# Mutating a nanobody against ribonuclease VapC

The target is the bacterial ribonuclease VapC: MYLLDTNVVSELRRASRADPRVLAWAHGVPTAALFISVITLLELEKGVLLAERRDPIQGAMLRAWLSGQVEPSFADRTLVIDAATAKRCAALHVPNPRPDRDSLIAATALEHGFAVVTRNVADFAGTGVAVLDPWLS

The starting nanobody, numbered sequentially along its chain: QVQLQESGGGLVQAGGSLRLSCAASGTTFPPLAMGWYRQAPGKERELVAGILSDGKAGYADSVKSRFTISRDNAKNTVYLQMNSLKPEDTAVYYCAAVGRGSWYNWYWGQGTQVTVSS

Predicted complex (target, then binder):
């Protein structure tokens, strides 16, 4: 089971222009094994809102993608931050703090026993979460 | 499998007009959104015009008032009417669609060349 970081979801939006290694990895994994965090949903929604303010037509294209493809596809596979996840996340900040987005994603994956799929492997160093970089396959 | 086929590109004098067509097959029409992108040599691909499933359209500032996107649902086709063409409009033009269904159904055509001579 895989928890997709935001950069993987954004890469796969590019479709035929996406890195062929990332595409090959995604095609080799059952869709039912792919999950996102509410943190990824937050980041995608924020990116769409910013695009809508600055470039309304590109924002509308991204909104169609997020609301029409991503959200329906992950409706049953979007992982929330519950109390147990919050406590696990807190433990990742002691003794050494890290960015909240990284610790929340890592804690979500650890709570479910999932691997994090990301380009930014170093962001998850020291968390104990299994990490996969599909750009290196 | 979704396929997008562009046509209507070519060579045109500055100030002239072209109409690009993009025929879609293998998807429920209209898709959630369709758009025209362009890429000049050595430049990044940029969005030129888009149209949503409800018919709302929008344009890049560089082409506003000169280009019009439209859709014919009976023919499963999107058009880009390009008027008052400038040499700066020279590019490969790509049709794109945000399909229904799978979460990474952003499809691209093969592209059609538009060349505007001065």
């Amino acid at each position: 089971m895989y928890l997709l970081d935001t950069n993987v979801v954004s890469e796969l939006r590019r479709a035929s222009r996406a890195d062929p290694r990332v595409l090959a990895w995604a095609h080799g994994v059952p869709t039912a094994a792919l999950f996102i965090s509410v943190i990824t949903l937050l980041e995608l929604e924020k990116g769409v809102l910013l695009a809508e303010r600055r470039d309304p037509i590109q924002g509308a294209m991204l909104r169609a993608w997020l609301s029409g493809q991503v959200e329906p596809s992950f409706a049953d596979r979007t992982l929330v931050i519950d109390a147990a996840t919050a406590k696990r996340c807190a433990a990742l900040h002691v003794p050494n703090p890290r960015p909240d987005r990284d610790s929340l994603i890592a804690a979500t994956a650890l709570e479910h026993g999932f691997a994090v799929v990301t380009r930014n492997v170093a962001d998850f160093a020291g968390t104990g979460v299994a990490v996969l970089d599909p750009w290196l396959s | 499998q979704v396929q997008l086929q562009e046509s209507g590109g070519g060579l045109v004098q500055a100030g002239g007009s072209l109409r690009l067509s993009c025929a879609a097959s293998g998807t429920t029409f209209p898709p959630l959104a369709m758009g025209w992108y362009r890429q000049a040599p050595g430049k990044e691909r940029e969005l030129v015009a888009g149209i949503l499933s409800d018919g709302k359209a929008g344009y890049a500032d560089s082409v506003k008032s000169r280009f019009t996107i439209s859709r014919d649902n009976a023919k499963n086709t999107v058009y880009l009417q390009m008027n008052s063409l400038k040499p700066e409009d020279t590019a490969v033009y790509y049709c794109a669609a945000v399909g229904r269904g799978s979460w990474y159904n952003w499809y691209w055509g093969q592209g059609t060349q538009v060349t505007v001579s001065s």

All structures and changes in binding described here are computed predictions, not laboratory measurements.

1. What does W103F, in the nanobody's CDR3, do to the starting design? It is predicted to be deleterious. The tryptophan lies against target L4, V9, L12, Q69, V70, S73 and F74 and makes a backbone hydrogen bond to target W65. With phenylalanine, the nanobody cannot be placed reliably. The smaller ring probably covers too little of this largely hydrophobic patch. The starting design remains the incumbent, the best design so far, on which the next variant is built.

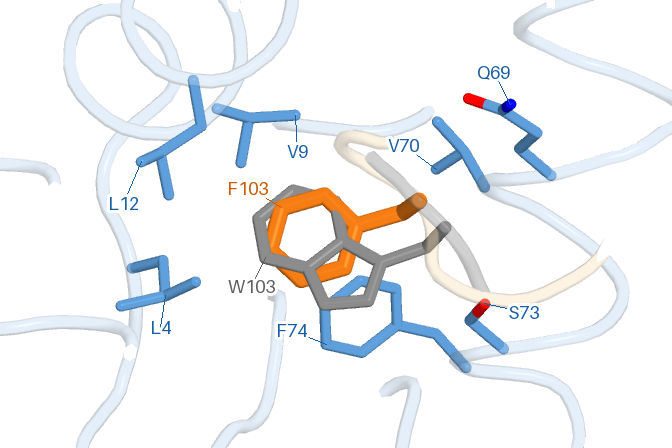
W103F beside target L4, V9, L12, V70 and F74, with the old side chain in gray, the new one in orange and target residues in blue. Only one of the repeated predictions is pictured each time, with dashes for its possible hydrogen bonds; some don't hold up in repeat predictions, and the text doesn't count them.

2. How does Y59W, in CDR2, fare? The modelled interaction gets weaker. The tyrosine only grazes target I57, and the tryptophan variant has no dependable bound structure. So faint an original contact does not explain the loss.

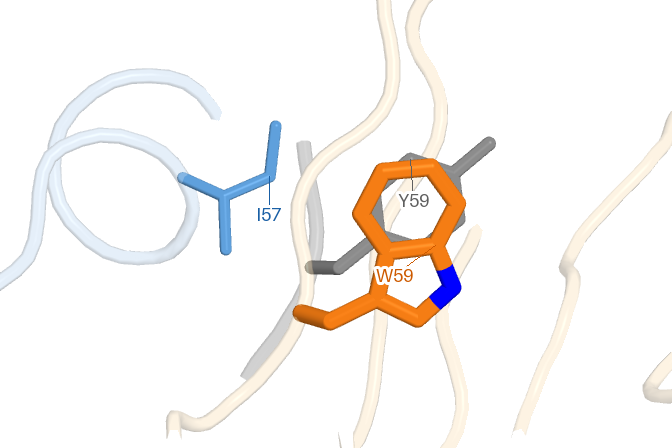
Y59W, shown with target I57.

3. What happens when G101R puts an arginine into CDR3? The mutation is predicted to be strongly deleterious. The glycine just brushes target Q69 and S73, and with arginine no clear binding arrangement emerges. A long, charged side chain may be hard to accommodate at this point in the loop.

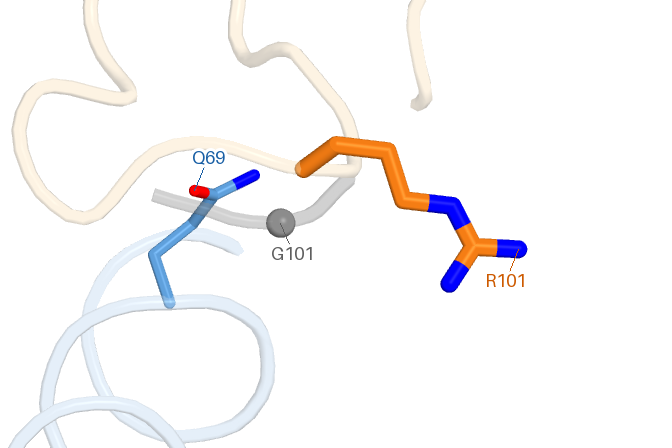
G101R, shown with target Q69.

4. And an aromatic ring at the same position, G101Y? The modelled interaction is weaker than the incumbent's. Again the placement of the nanobody is uncertain, so no new contacts can be read. Tyrosine is uncharged, which suggests that the sheer bulk of these two replacements is part of the trouble.

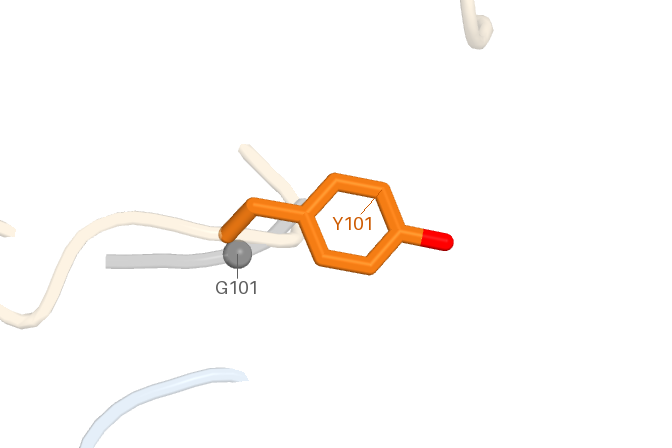
G101Y, with no target residue near enough to be drawn.

5. What comes of Y104L, which trades a CDR3 ring for an aliphatic side chain? It is predicted to be about neutral, and the incumbent stays. The tyrosine rests on target L12 and H27. Leucine keeps L12, reaches target V70 and F74, and makes a backbone hydrogen bond to target W65, while binder W106 gains a main-chain hydrogen bond with target R13. Binder W103, however, gives up target L4 and V9 and its own bond to W65. The gains and losses appear to cancel.

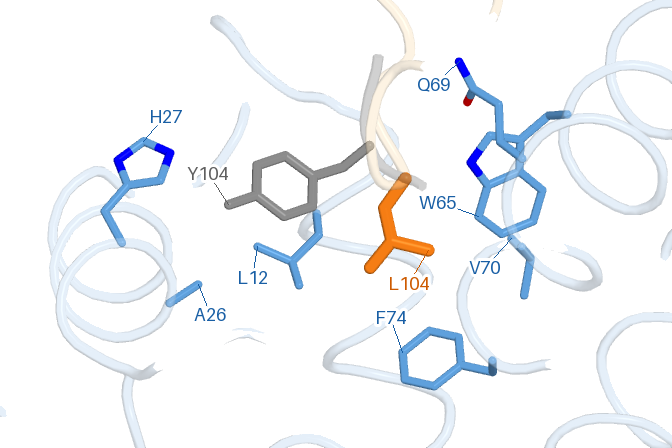
Y104L among target L12, H27, W65, V70 and F74.

6. Does G58L, in CDR2, change anything? It is predicted to be beneficial, and this variant becomes the incumbent. Where glycine scarcely reaches target I57, leucine packs against it. Two aliphatic side chains can shield each other from water, the likely source of the gain.

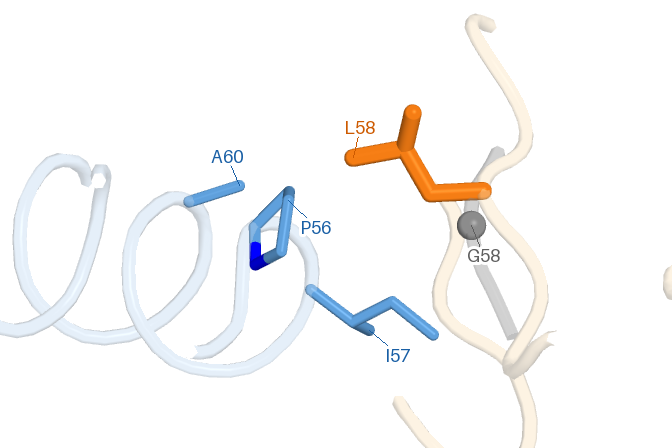
G58L beside target P56, I57 and A60.

7. What if N105G removes a side chain from CDR3? The modelled interaction gets stronger, and the mutation is carried forward with G58L. The backbone hydrogen bond to target Q69 survives, since it needs no side chain on the binder's part, and binder Y107 now meets target A15. Glycine may let the loop settle more comfortably against the target.

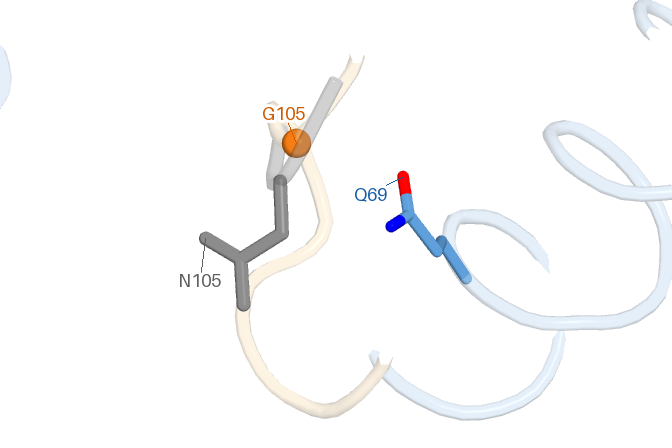
N105G, shown with target Q69.

8. How does the design respond to G50M, in CDR2? The modelled interaction becomes much weaker. The glycine sits at the edge of contact with target I57, and the methionine variant yields no trustworthy complex. A nonpolar side chain should suit that neighbor, so methionine's length is the more plausible problem.

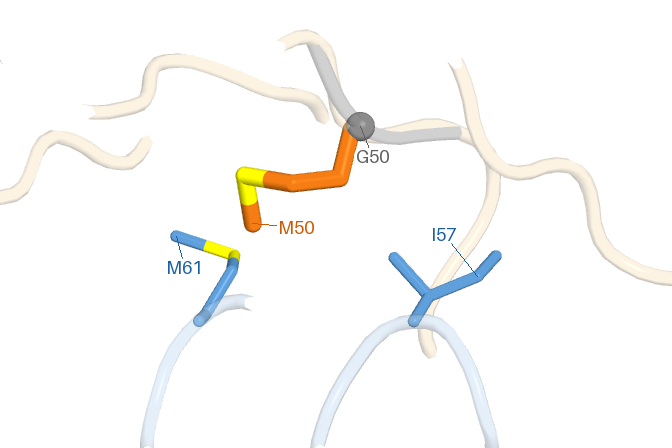
G50M with target I57 and M61, the variant laid onto the earlier design's pose.

9. What does a positive charge do in Y104R? It is predicted to be deleterious. The tyrosine's contacts with target L12 and H27 give way to an arginine that lies against target A26 and hydrogen-bonds to its backbone. That bond apparently does not repay the loss of nonpolar contact with L12, which the neutral leucine variant retains.

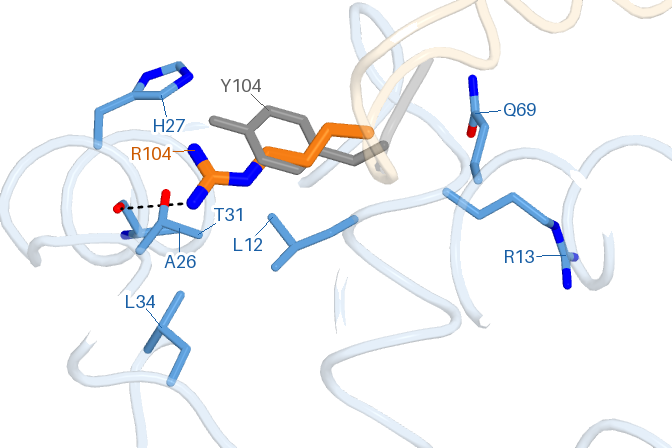
Y104R among target L12, R13, A26, H27, T31 and L34.

10. What is the effect of W103Y, a smaller ring bearing a hydroxyl? The modelled interaction weakens. In the incumbent, the tryptophan spans target L4, V9, L12, Q69, S73 and F74, with a backbone hydrogen bond to target W65. Tyrosine holds on to L12 alone. Taken with the phenylalanine result, this suggests that the patch needs the breadth of an indole and that being aromatic is not enough.

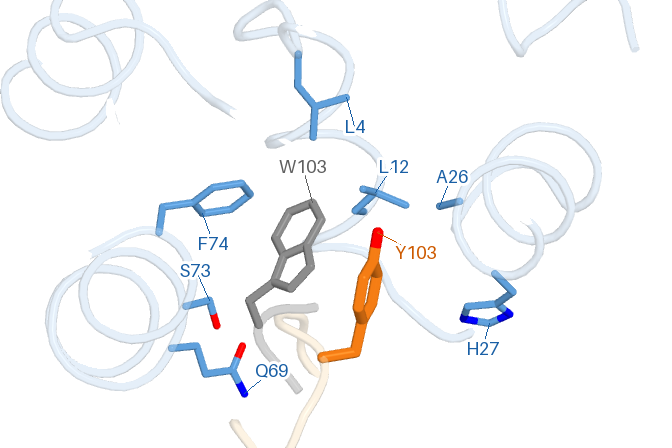
W103Y among target L4, L12, Q69, S73 and F74.

11. What happens when CDR3 takes two mutations at once, G101S+Y104P? The pair is predicted to be beneficial, and both enter the incumbent. At binder position 101, where glycine has no lasting contact, serine makes a backbone hydrogen bond to target Q69. Proline keeps target L12, drops H27 and adds a backbone hydrogen bond to W65. Nearby, binder W103 gains target V70 and swaps its packing against Q69 for a backbone bond, and binder R45 meets target R17. Binder G105 loses its bond to Q69, and binder Y107 leaves target A15. Proline may stiffen the loop in a useful shape, but neither mutation can be credited alone.

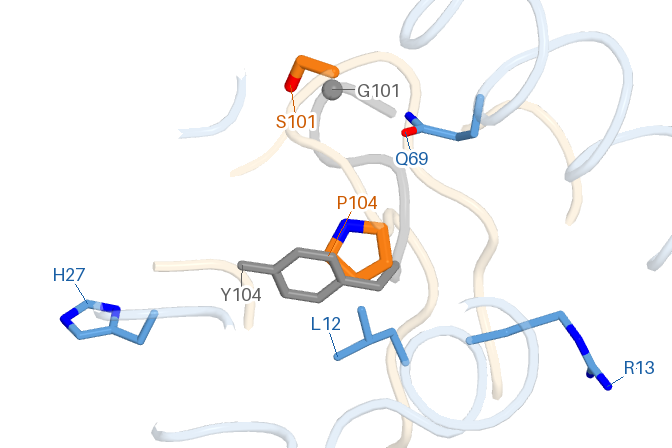
G101S+Y104P beside target L12, R13, H27 and Q69.

12. What does a single methyl group do in G50A? The modelled interaction gets much stronger, making this the new incumbent. Glycine hardly reaches target I57, whereas alanine nestles against both I57 and M61. Elsewhere, binder W106 picks up target A15, and binder W103 loses its backbone bond to target Q69. Given the methionine result, the likely picture is a small hydrophobic gap that a methyl fills and a long side chain overfills.

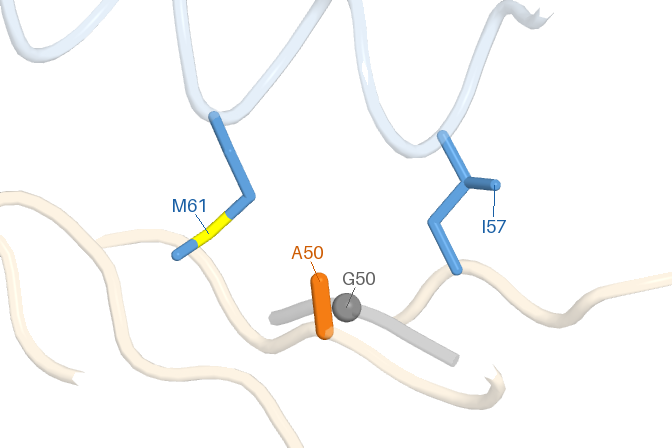
G50A beside target I57 and M61.

13. How does V98F, a larger hydrophobic residue in CDR3, turn out? It is predicted to be strongly deleterious. The valine sits against target W65, and with phenylalanine no reliable docking is found. There is probably too little room for a rigid ring against this target helix.

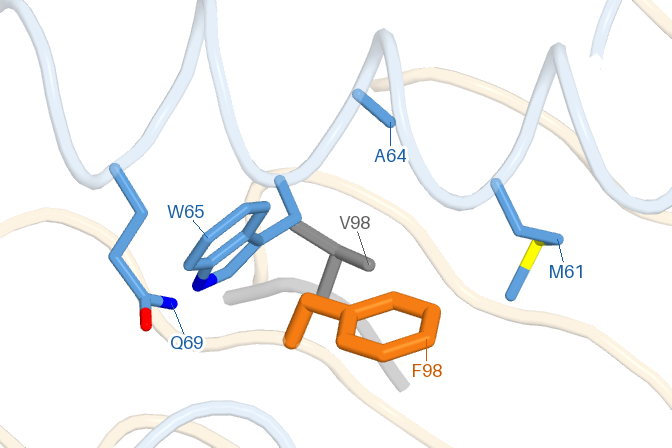
V98F beside target M61, A64, W65 and Q69.

14. What follows from P104V, which replaces the proline with a branched residue of similar size? The modelled interaction is far weaker. Valine touches target L12 and V70 but lacks the backbone bond to W65. Binder S101 loses its bond to target Q69, binder W103 leaves W65, and binder A50 leaves target I57. New contacts from binder S102 to target S73, and from W103 to target H27 and Q69, evidently do not compensate. Such widespread shifts suggest that proline helps set the loop's shape.

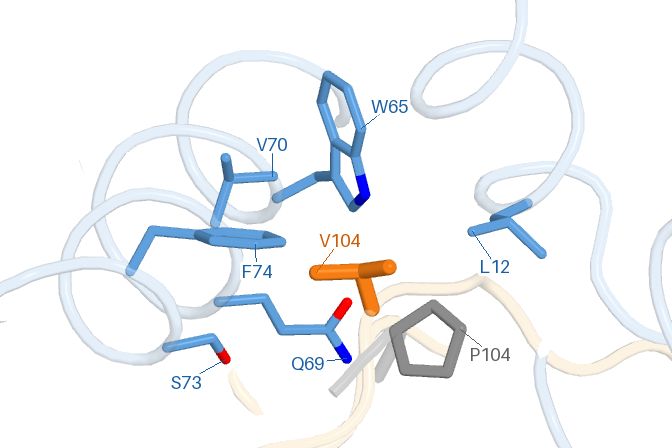
P104V among target L12, W65, Q69, V70 and S73.

15. What about R100V, which removes a charge from CDR3? It is predicted to be strongly deleterious. The arginine only skims target Q69, valine makes no consistent contact, and binder W106 loses target A15. These small differences do not account for so large an effect.

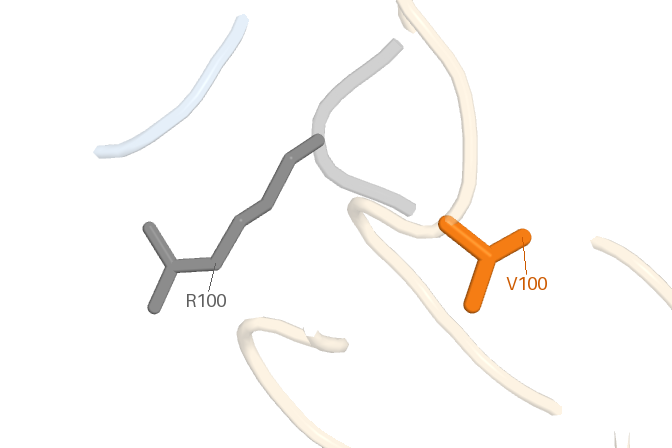
R100V, with the old binder laid onto the new pose and no target residue near enough to be drawn.

16. Where does G105R, giving this CDR3 position a side chain again, lead? The modelled interaction gets much weaker. Glycine lightly touches target W65 and Q69, whereas arginine hydrogen-bonds to target H27 and makes a backbone bond to Q69. Binder V98 gains target A64 and Q69, and binder S102 bonds to target S73. Yet binder W103 comes away from target L12 and W65, and binder S101 loses its bond to Q69. The new contacts seem to cost more valuable hydrophobic packing.

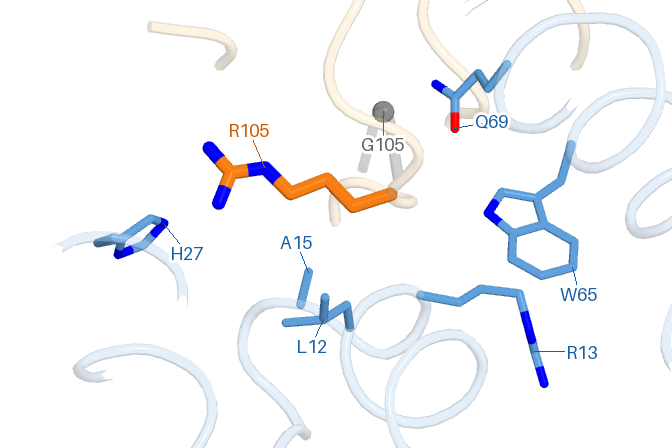
G105R among target L12, H27, W65 and Q69.

17. How does W106F, at the next tryptophan along CDR3, compare? It is predicted to be strongly deleterious. Phenylalanine retains target R13, M61, L62 and W65 and adds a main-chain bond with R13, but misses A15. Binder V98 and P104 gain some packing, while binder A50, S101 and W103 lose their contacts with target I57, Q69 and W65, respectively. The smaller ring may reach its partners only by shifting the rest of the interface.

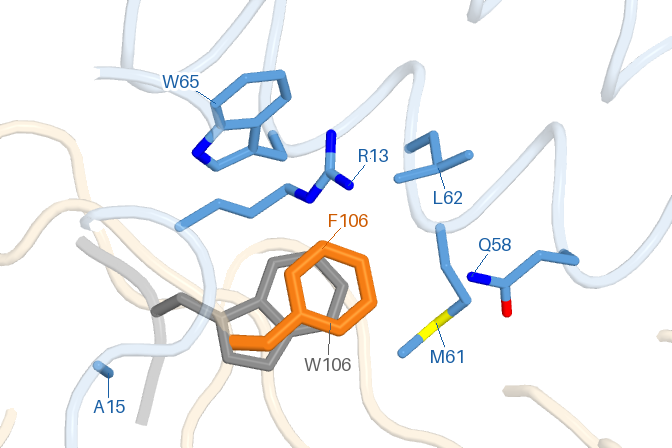
W106F among target R13, A15, M61, L62 and W65.

18. What difference does a longer polar side chain make in S101Q? The mutation is predicted to be about neutral, so serine stays. Both residues make the backbone hydrogen bond to target Q69, which plausibly explains the tie. In this version of the loop, position 101 evidently need not be tiny.

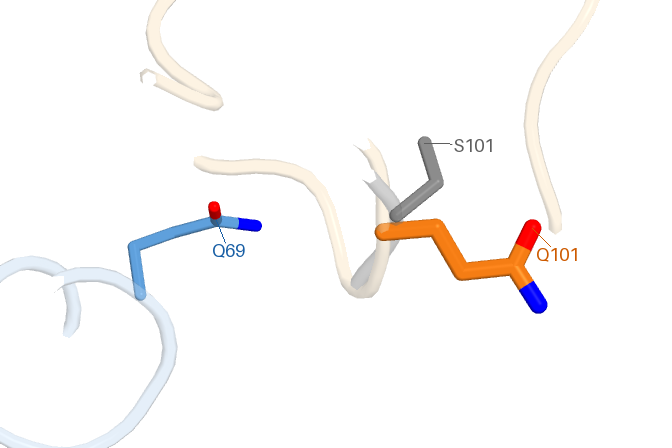
S101Q, shown with target Q69.

The best design overall is variant 12, which carries G50A+G58L+G101S+Y104P+N105G. Its interface is modelled with confidence, and it is predicted to bind much more strongly than the starting nanobody.

Its sequence: QVQLQESGGGLVQAGGSLRLSCAASGTTFPPLAMGWYRQAPGKERELVAAILSDGKALYADSVKSRFTISRDNAKNTVYLQMNSLKPEDTAVYYCAAVGRSSWPGWYWGQGTQVTVSS

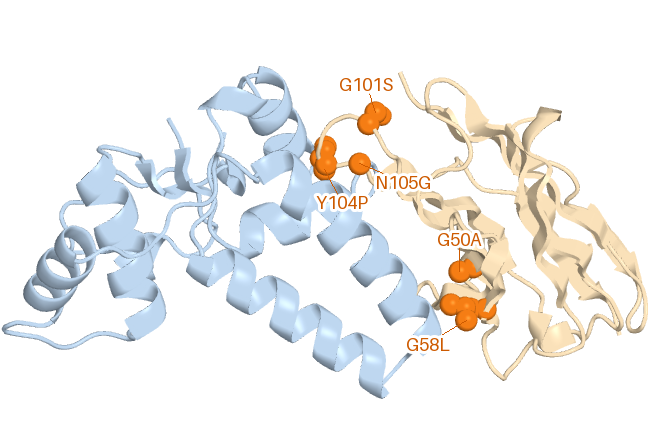
The whole final complex, with the target in pale blue, the binder in pale orange and the side chains that differ from the start as orange spheres.

The predictions favor a binder that covers VapC's hydrophobic helical surface with two CDR3 tryptophans. Binder W103 lies on target V9, L12, T31, W65, V70, S73 and F74, and binder W106 on target R13, A15, M61, L62 and W65. Between them, proline at 104 and glycine at 105 are preferred, probably for the shape they allow the loop. Backbone hydrogen bonds tie binder G99 and S101 to target Q69, and binder P104 to target W65. Serine and glutamine serve about equally at 101.

Around target I57 and M61, the predictions favor nonpolar side chains sized to the space: alanine at binder position 50 and leucine at 58, alongside framework L47. Binder L32, Y37, R45 and W108 also meet the target, though no variant tests them.

The predictions disfavor smaller rings at binder positions 103 and 106, methionine at 50, phenylalanine at 98, tyrosine at 101, valine in place of P104, and arginine at 101, 104 or 105. They also favor keeping binder Y59 and R100, where the replacements tried are costly even though the original residues hardly meet the target.